Designing a nanobody against ketohydroxyglutarate aldolase

The target is ketohydroxyglutarate aldolase from Cyanophyceae, or possibly one domain of it: MSKINVSVSLDDEHIDQILEVAHNLESAGMKVENMMSGIGVLTGSCDSEKIEVLARVEGVSAVEPERRVQIAPPESEIQ

Our starting binder is this nanobody, numbered sequentially along its chain: QVQLQESGGGLVQPGGSLRLSCAASGSTYPIHIMGWYRQAPGKQRELVAAIDRRGSTYYADSVKGRFTISRDNAKNTVYLQMNSLKPEDTAVYYCTADTEDDIETYWGQGTQVTVSS

A model of the two together, with the target as the first chain:
Amino acid sequence: MSKINVSVSLDDEHIDQILEVAHNLESAGMKVENMMSGIGVLTGSCDSEKIEVLARVEGVSAVEPERRVQIAPPESEIQ
Amino acid sequence: QVQLQESGGGLVQPGGSLRLSCAASGSTYPIHIMGWYRQAPGKQRELVAAIDRRGSTYYADSVKGRFTISRDNAKNTVYLQMNSLKPEDTAVYYCTADTEDDIETYWGQGTQVTVSS
Repeated sequence: MSKINVSVSLDDEHIDQILEVAHNLESAGMKVENMMSGIGVLTGSCDSEKIEVLARVEGVSAVEPERRVQIAPPESEIQ
Repeated sequence: QVQLQESGGGLVQPGGSLRLSCAASGSTYPIHIMGWYRQAPGKQRELVAAIDRRGSTYYADSVKGRFTISRDNAKNTVYLQMNSLKPEDTAVYYCTADTEDDIETYWGQGTQVTVSS
């Protein structure tokens, strides 16, 4: 199971409801790490398999993988 | 220009409580969202909690059930009640404010919270 960084954009009708959308994204499997409420963007991480679930959350216009970062520290079980 | 002043940080034992406060001044527009971020040494800054003018709230999973955000719209002041504190809550806590129709987020100077025996 790999974690990826994602950027979630809200549609214009939901920008004023970004806190509700953030709550629903977290319930759908996203760790919300940053909120840019002025432009309607939430950033954070999720398991890669959750991208489609996040995209179906009400108020979401796009889910974009920002960049896959697979850092395997020396103690990791996967290299 | 919005100015944010945090207070209430300090040193507490695990299981203890603190209440952070942050007052905003100087805004010519209504403040839409106020919130708290934290940054531990060597870590990226992360969102802890946020509250909008209507009282809708967001909490990071790591603090749900332990932290409560609230706001006094008349004073443009946001509060973070932190209960059941753990060593991993140790960080500098920053207050933030977003005004309506402004894409810029305003940041406070930070207040240190240290949870240690």

Every structure and every effect on binding described here is predicted by computation rather than measured.

We begin with E100R, in the binder's CDR3, and predicted binding is essentially unchanged. Glu100 has no steady partner, whereas arginine forms a salt bridge with the target's Asp16. Elsewhere, though, the binder's Leu47 loses a backbone hydrogen bond to the target's Glu33, which may offset the gain. The starting design remains the running best.

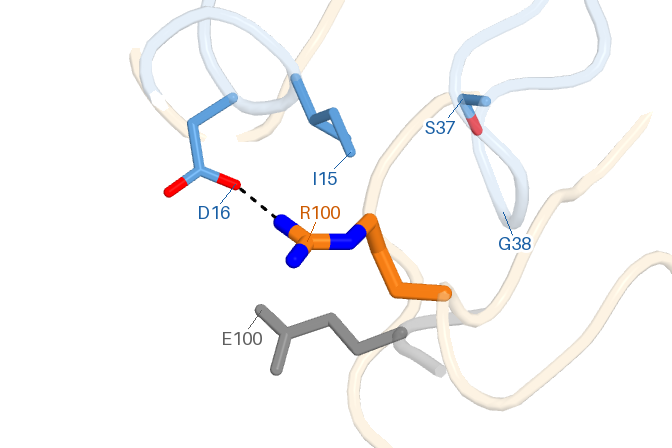
E100R near the target's Ile15 and Asp16, with the old binder laid onto the new pose, the old side chain gray, the new one orange and target residues blue. The close-ups each come from a single predicted structure, whose polar contacts are dashed; the text follows the consensus of the predictions, so the two can differ.

The next candidate combines I51V, D52N and S56E in CDR2, and comes out about level in the prediction. Asn52 still rests on the target's Leu19 and removes a negative charge near its Glu20. But Glu20 loses both its hydrogen bond from Ser56 and its salt bridge with the binder's Arg54, so the effects may cancel. We keep none of these mutations.

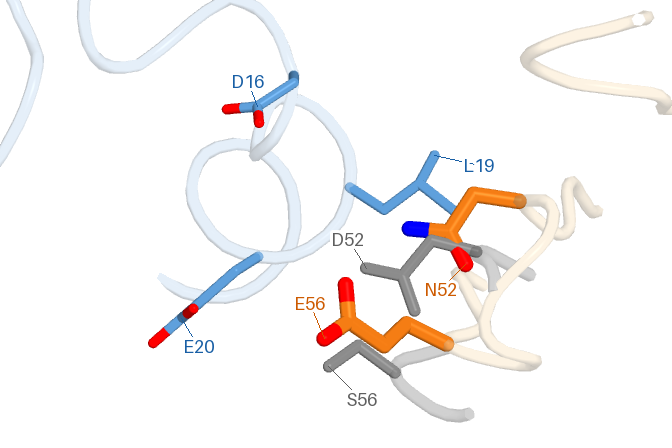
D52N and S56E beside the target's Asp16, Leu19 and Glu20.

With I103P, predicted binding again holds steady. Ile103 lies against the target's Ile39, while proline only grazes Gly38 and Ile39. That hydrophobic contact seems to contribute little here, and the running best stays.

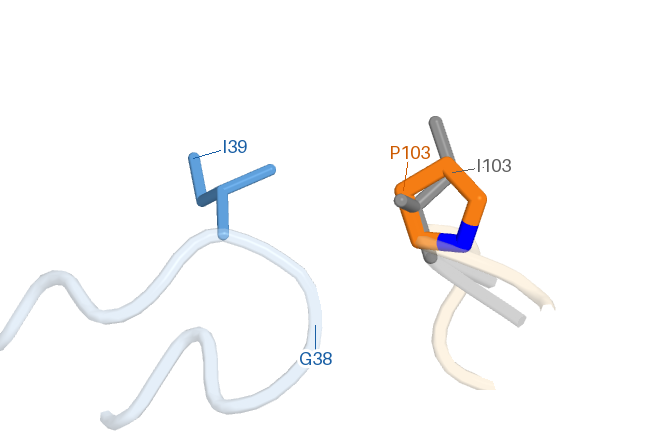
I103P next to the target's Gly38 and Ile39.

Now take S56T, T99L and E100R together: predicted binding is improved. The pose shifts, and Arg100 lies along the target's Ile15 while pairing with Asp16. Thr56 meets the target's Glu20 through packing in place of serine's hydrogen bond, and Leu99 just brushes Gly38. In CDR1, the binder's His32 gains contacts with the target's Ile15 backbone and Ser37. E100R alone made no difference, and we cannot credit any single mutation. All three enter the new running best.

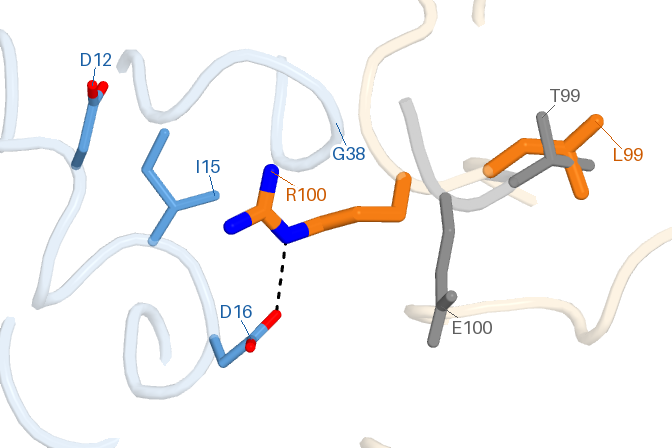
E100R and T99L near the target's Ile15, Asp16 and Gly38, with the old binder laid onto the new pose.

On that background, Y58W comes out ahead in the prediction. Like tyrosine, tryptophan hydrogen-bonds to the target's Glu26 and covers Val32 and Met35, though it gives up Ala22. The backbone of the binder's Thr57 also gains a hydrogen bond to the target's His23. The larger ring may seat CDR2 better against the helix and strand here, even though the binder's Tyr37 loses contacts. Trp58 is carried forward.

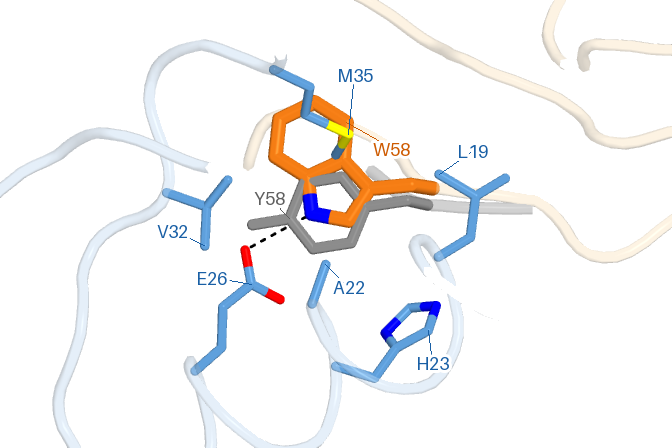
Y58W among the target's Ala22, His23, Glu26, Val32 and Met35.

For D101Y, the predicted effect is negative. Either residue hydrogen-bonds to the target's Gly38, backbone to backbone, and the aromatic ring finds no partner. The contacts do not explain the decline, and Asp101 stays.

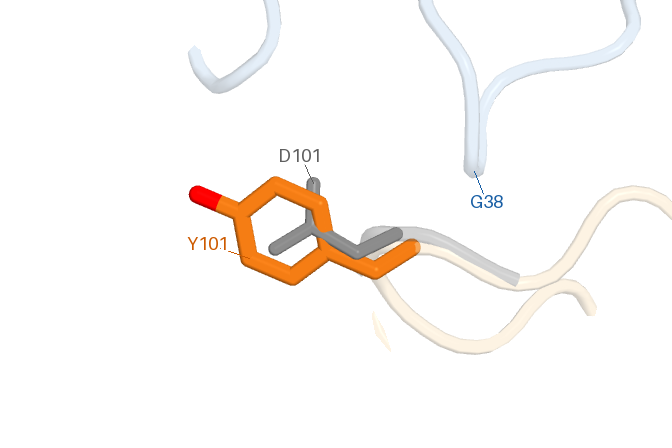
D101Y beside the target's Gly38.

Moving to CDR1, H32F improves predicted binding. Histidine hydrogen-bonds to the backbone of the target's Ile15 and touches Asp16 and Ser37. Phenylalanine gives up that bond but spreads its contact to Ile15, Ile18 and Gly38 as well. Burying a nonpolar ring against the isoleucines plausibly repays the lost bond, and this candidate becomes the running best.

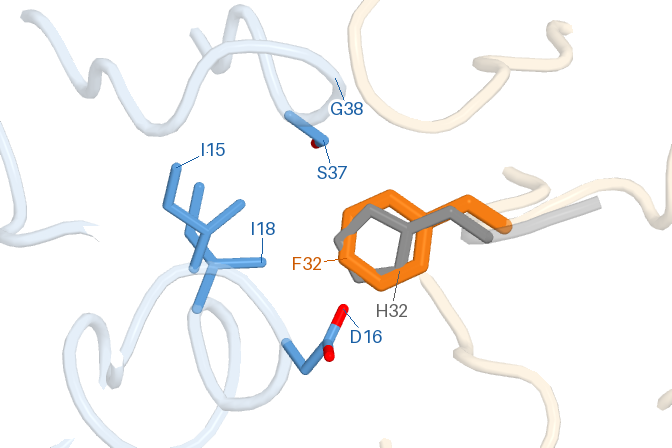
H32F among the target's Ile15, Asp16, Ile18, Ser37 and Gly38.

The combination of I33V, W58L and R100K leaves predicted binding about where it was. Val33 keeps the target's Ser37 but no longer reaches Leu19. Leu58 trades Glu26, Val32 and Met35 for Leu19, Ala22 and His23 on the target's helix, an alternative patch that may compensate. Lys100 reproduces arginine's contacts with Ile15 and Asp16. The running best is retained.

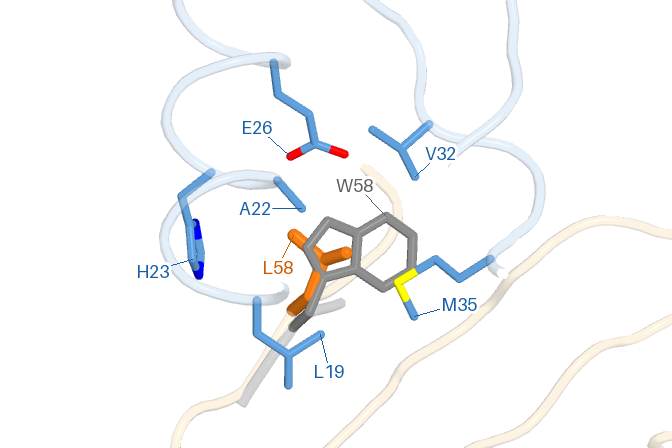
W58L near the target's Leu19, Ala22, His23, Glu26, Val32 and Met35.

With R100I, predicted binding is sharply reduced. Isoleucine cannot form the salt bridge to the target's Asp16, and it only skims Ile15 and Gly38. Arginine added nothing in the starting design, but the shifted pose appears to depend on a long, positive side chain here. Arg100 stays.

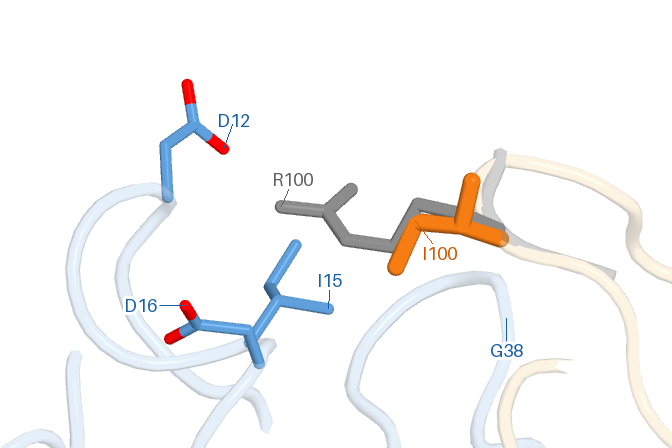
R100I near the target's Asp12, Ile15, Asp16 and Gly38.

Our next candidate carries R54K, T56S and W58N, and falls far behind in the prediction. Lys54 keeps its charge yet loses arginine's salt bridge to the target's Glu20 and its hydrogen bond to the Asp16 backbone. Ser56 makes only glancing contact. Asn58 still hydrogen-bonds to the target's Glu26 but leaves Val32 and Met35 uncovered. Any of these losses could matter, and the set is dropped.

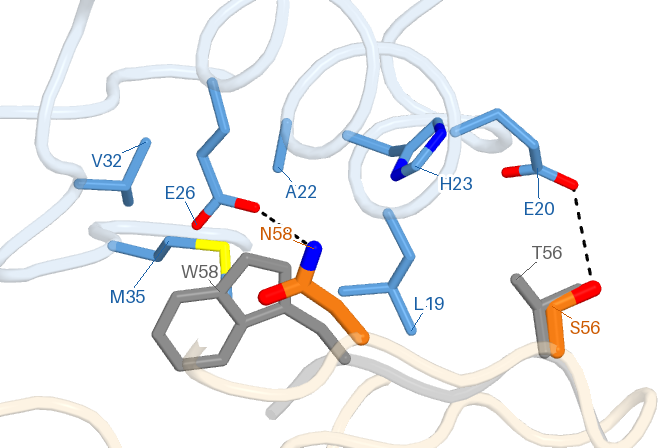
W58N and T56S facing the target's Leu19, Glu20, Glu26, Val32 and Met35.

For W58Y, D98Y and I103L, the predicted effect is strongly negative. Tyr58 moves onto the target's Leu19, Ala22 and His23, Tyr98 loses aspartate's hydrogen bond to Ser37, and Leu103 slips from Ile39 to Gly38. The binder's Phe32 also lets go of the target's Ile15 and Ile18. Leu58 made the same move without a net penalty, so the trouble may lie in CDR3, though nothing isolates it. The running best stands.

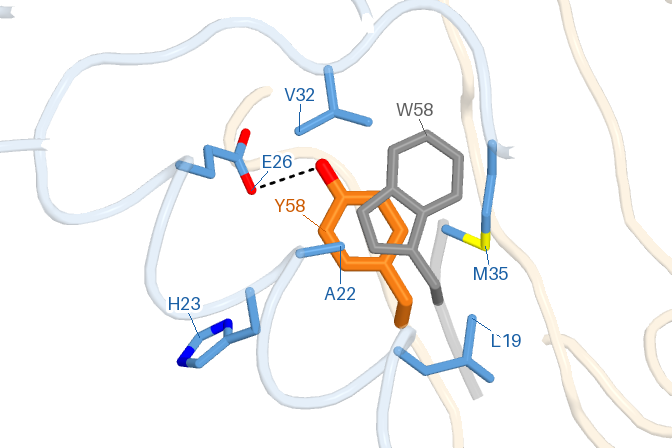
W58Y near the target's Leu19, Ala22, His23, Glu26, Val32 and Met35.

F32Y adds just a hydroxyl group, and predicted binding is greatly reduced. Tyrosine hydrogen-bonds to the backbone of the target's Ile15 and Asp16, but loses phenylalanine's snug contact with Ile15 and Gly38. Polarity alone is an unlikely cause, since histidine also bonds to this backbone; perhaps the longer side chain does not fit. We keep Phe32.

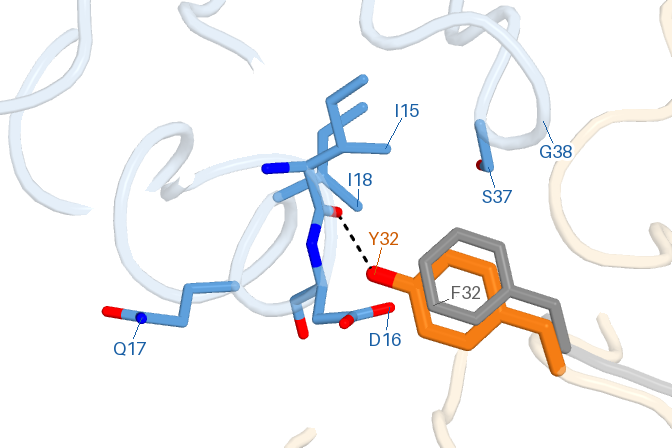
F32Y among the target's Ile15, Asp16, Ile18, Ser37 and Gly38.

Now consider F32H, I33V and A50K, which together come out ahead in the prediction. Ala50 touched only the target's Leu19. Lysine keeps that contact, stretches across Met35, and hydrogen-bonds to the Met35 backbone and to Ser37. His32 bonds to the backbone of the target's Ile15 and Ser37, while Val33 withdraws from Leu19, possibly making room for the lysine. The binder's Arg100 also reaches the target's Asp12, though Asp98 loses its hydrogen bond to Ser37. Lys50 is a tempting explanation, but it is never tested alone. The whole set joins the running best.

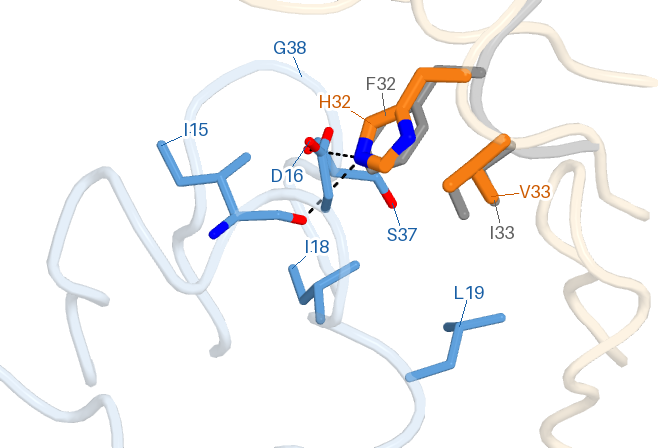
F32H and I33V near the target's Ile15, Asp16, Leu19 and Ser37.

Then come H32A, K50A and D101G, and predicted binding is reduced. Ala32 has no steady contact, and Ala50 retains only the target's Leu19. Gly101 preserves the backbone bond to Gly38 and removes a negative charge near the target's Asp12. That relief, along with renewed hydrogen bonds from the binder's Asp98 to the target's Ser37, apparently cannot make up for the lost side chains. The running best is unaltered.

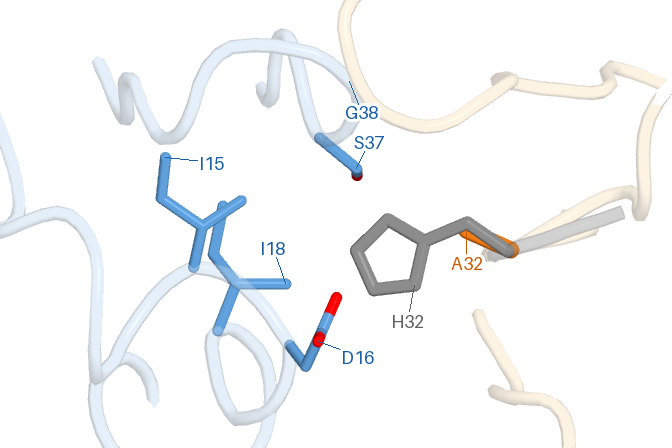
H32A near the target's Ile15, Asp16, Ile18 and Ser37.

The candidate with R54Y, D98Y and R100K lands far behind in the prediction. No reliable pose emerges, so we can only discuss what is replaced: Arg54 paired with the target's Glu20, Asp98 sat against Ser37, and Arg100 bridged Asp12 and Asp16. Lys100 was tolerated in an earlier combination, which casts suspicion on the tyrosines without settling the matter. None is kept.

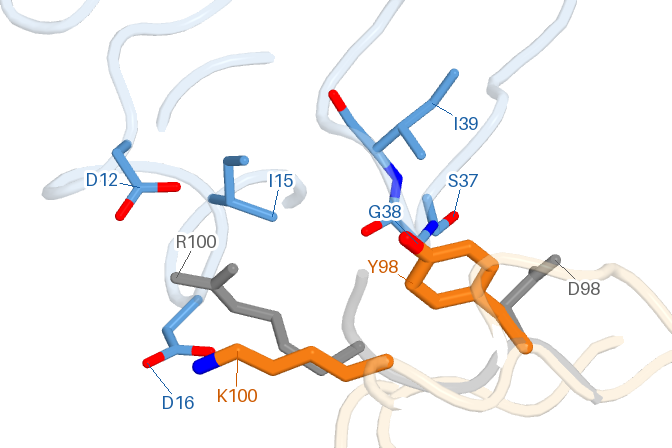
R100K and D98Y near the target's Asp12, Asp16 and Ser37, with the variant laid onto the earlier design's pose.

With T57P, D98M and I103V, the predicted effect is also strongly negative, and the placement is again too uncertain to read contacts from. Proline lacks an amide hydrogen and restricts the backbone, which could disturb Thr57's bond to the target's His23. The other mutations alter residues facing the target's Ser37 and Ile39. We cannot separate these effects, and the running best holds.

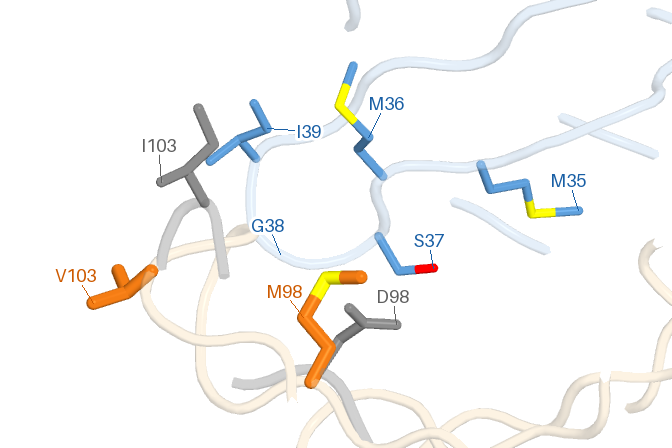
D98M and I103V near the target's Ser37, Gly38 and Ile39, with the variant laid onto the earlier design's pose.

The best design overall therefore carries I33V, A50K, S56T, Y58W, T99L and E100R, with histidine back at position 32. It has a confidently modelled interface and is far ahead of the start in predicted binding: QVQLQESGGGLVQPGGSLRLSCAASGSTYPIHVMGWYRQAPGKQRELVAKIDRRGTTWYADSVKGRFTISRDNAKNTVYLQMNSLKPEDTAVYYCTADLRDDIETYWGQGTQVTVSS

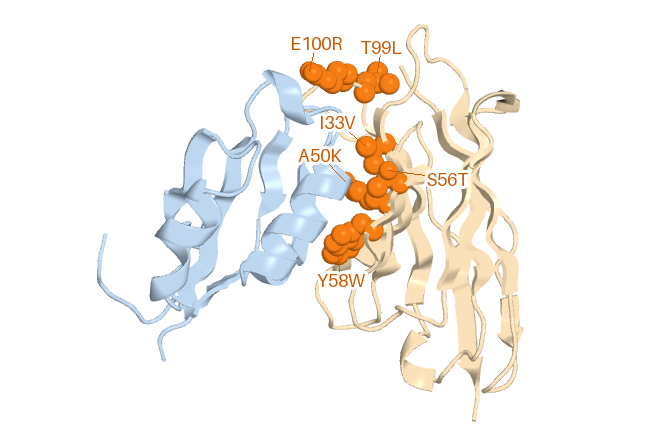
The final complex, with the target pale blue, the binder pale orange and side chains that differ from the start as orange spheres.

So what does this target want? The predictions favor positive side chains facing its acidic residues: the binder's Arg100 against Asp12 and Asp16, and Arg54 against Glu20. At binder position 58 they favor tryptophan, which covers the target's Val32 and Met35 while hydrogen-bonding to Glu26, although leucine is tolerated in one combination.

Between the target's Ile15 and Ser37, they favor a compact ring at binder position 32, either phenylalanine or, in the company of Val33 and Lys50, histidine. In that set, Lys50 supplies a long chain to lie across the target's Leu19 and Met35, with a tip that can donate hydrogen bonds.

The predictions disfavor tyrosine at binder positions 32 and 101, and isoleucine at 100. Every candidate that replaces Arg54 or Asp98 also falls far behind, though always with other mutations present, so the cautious choice is to keep both.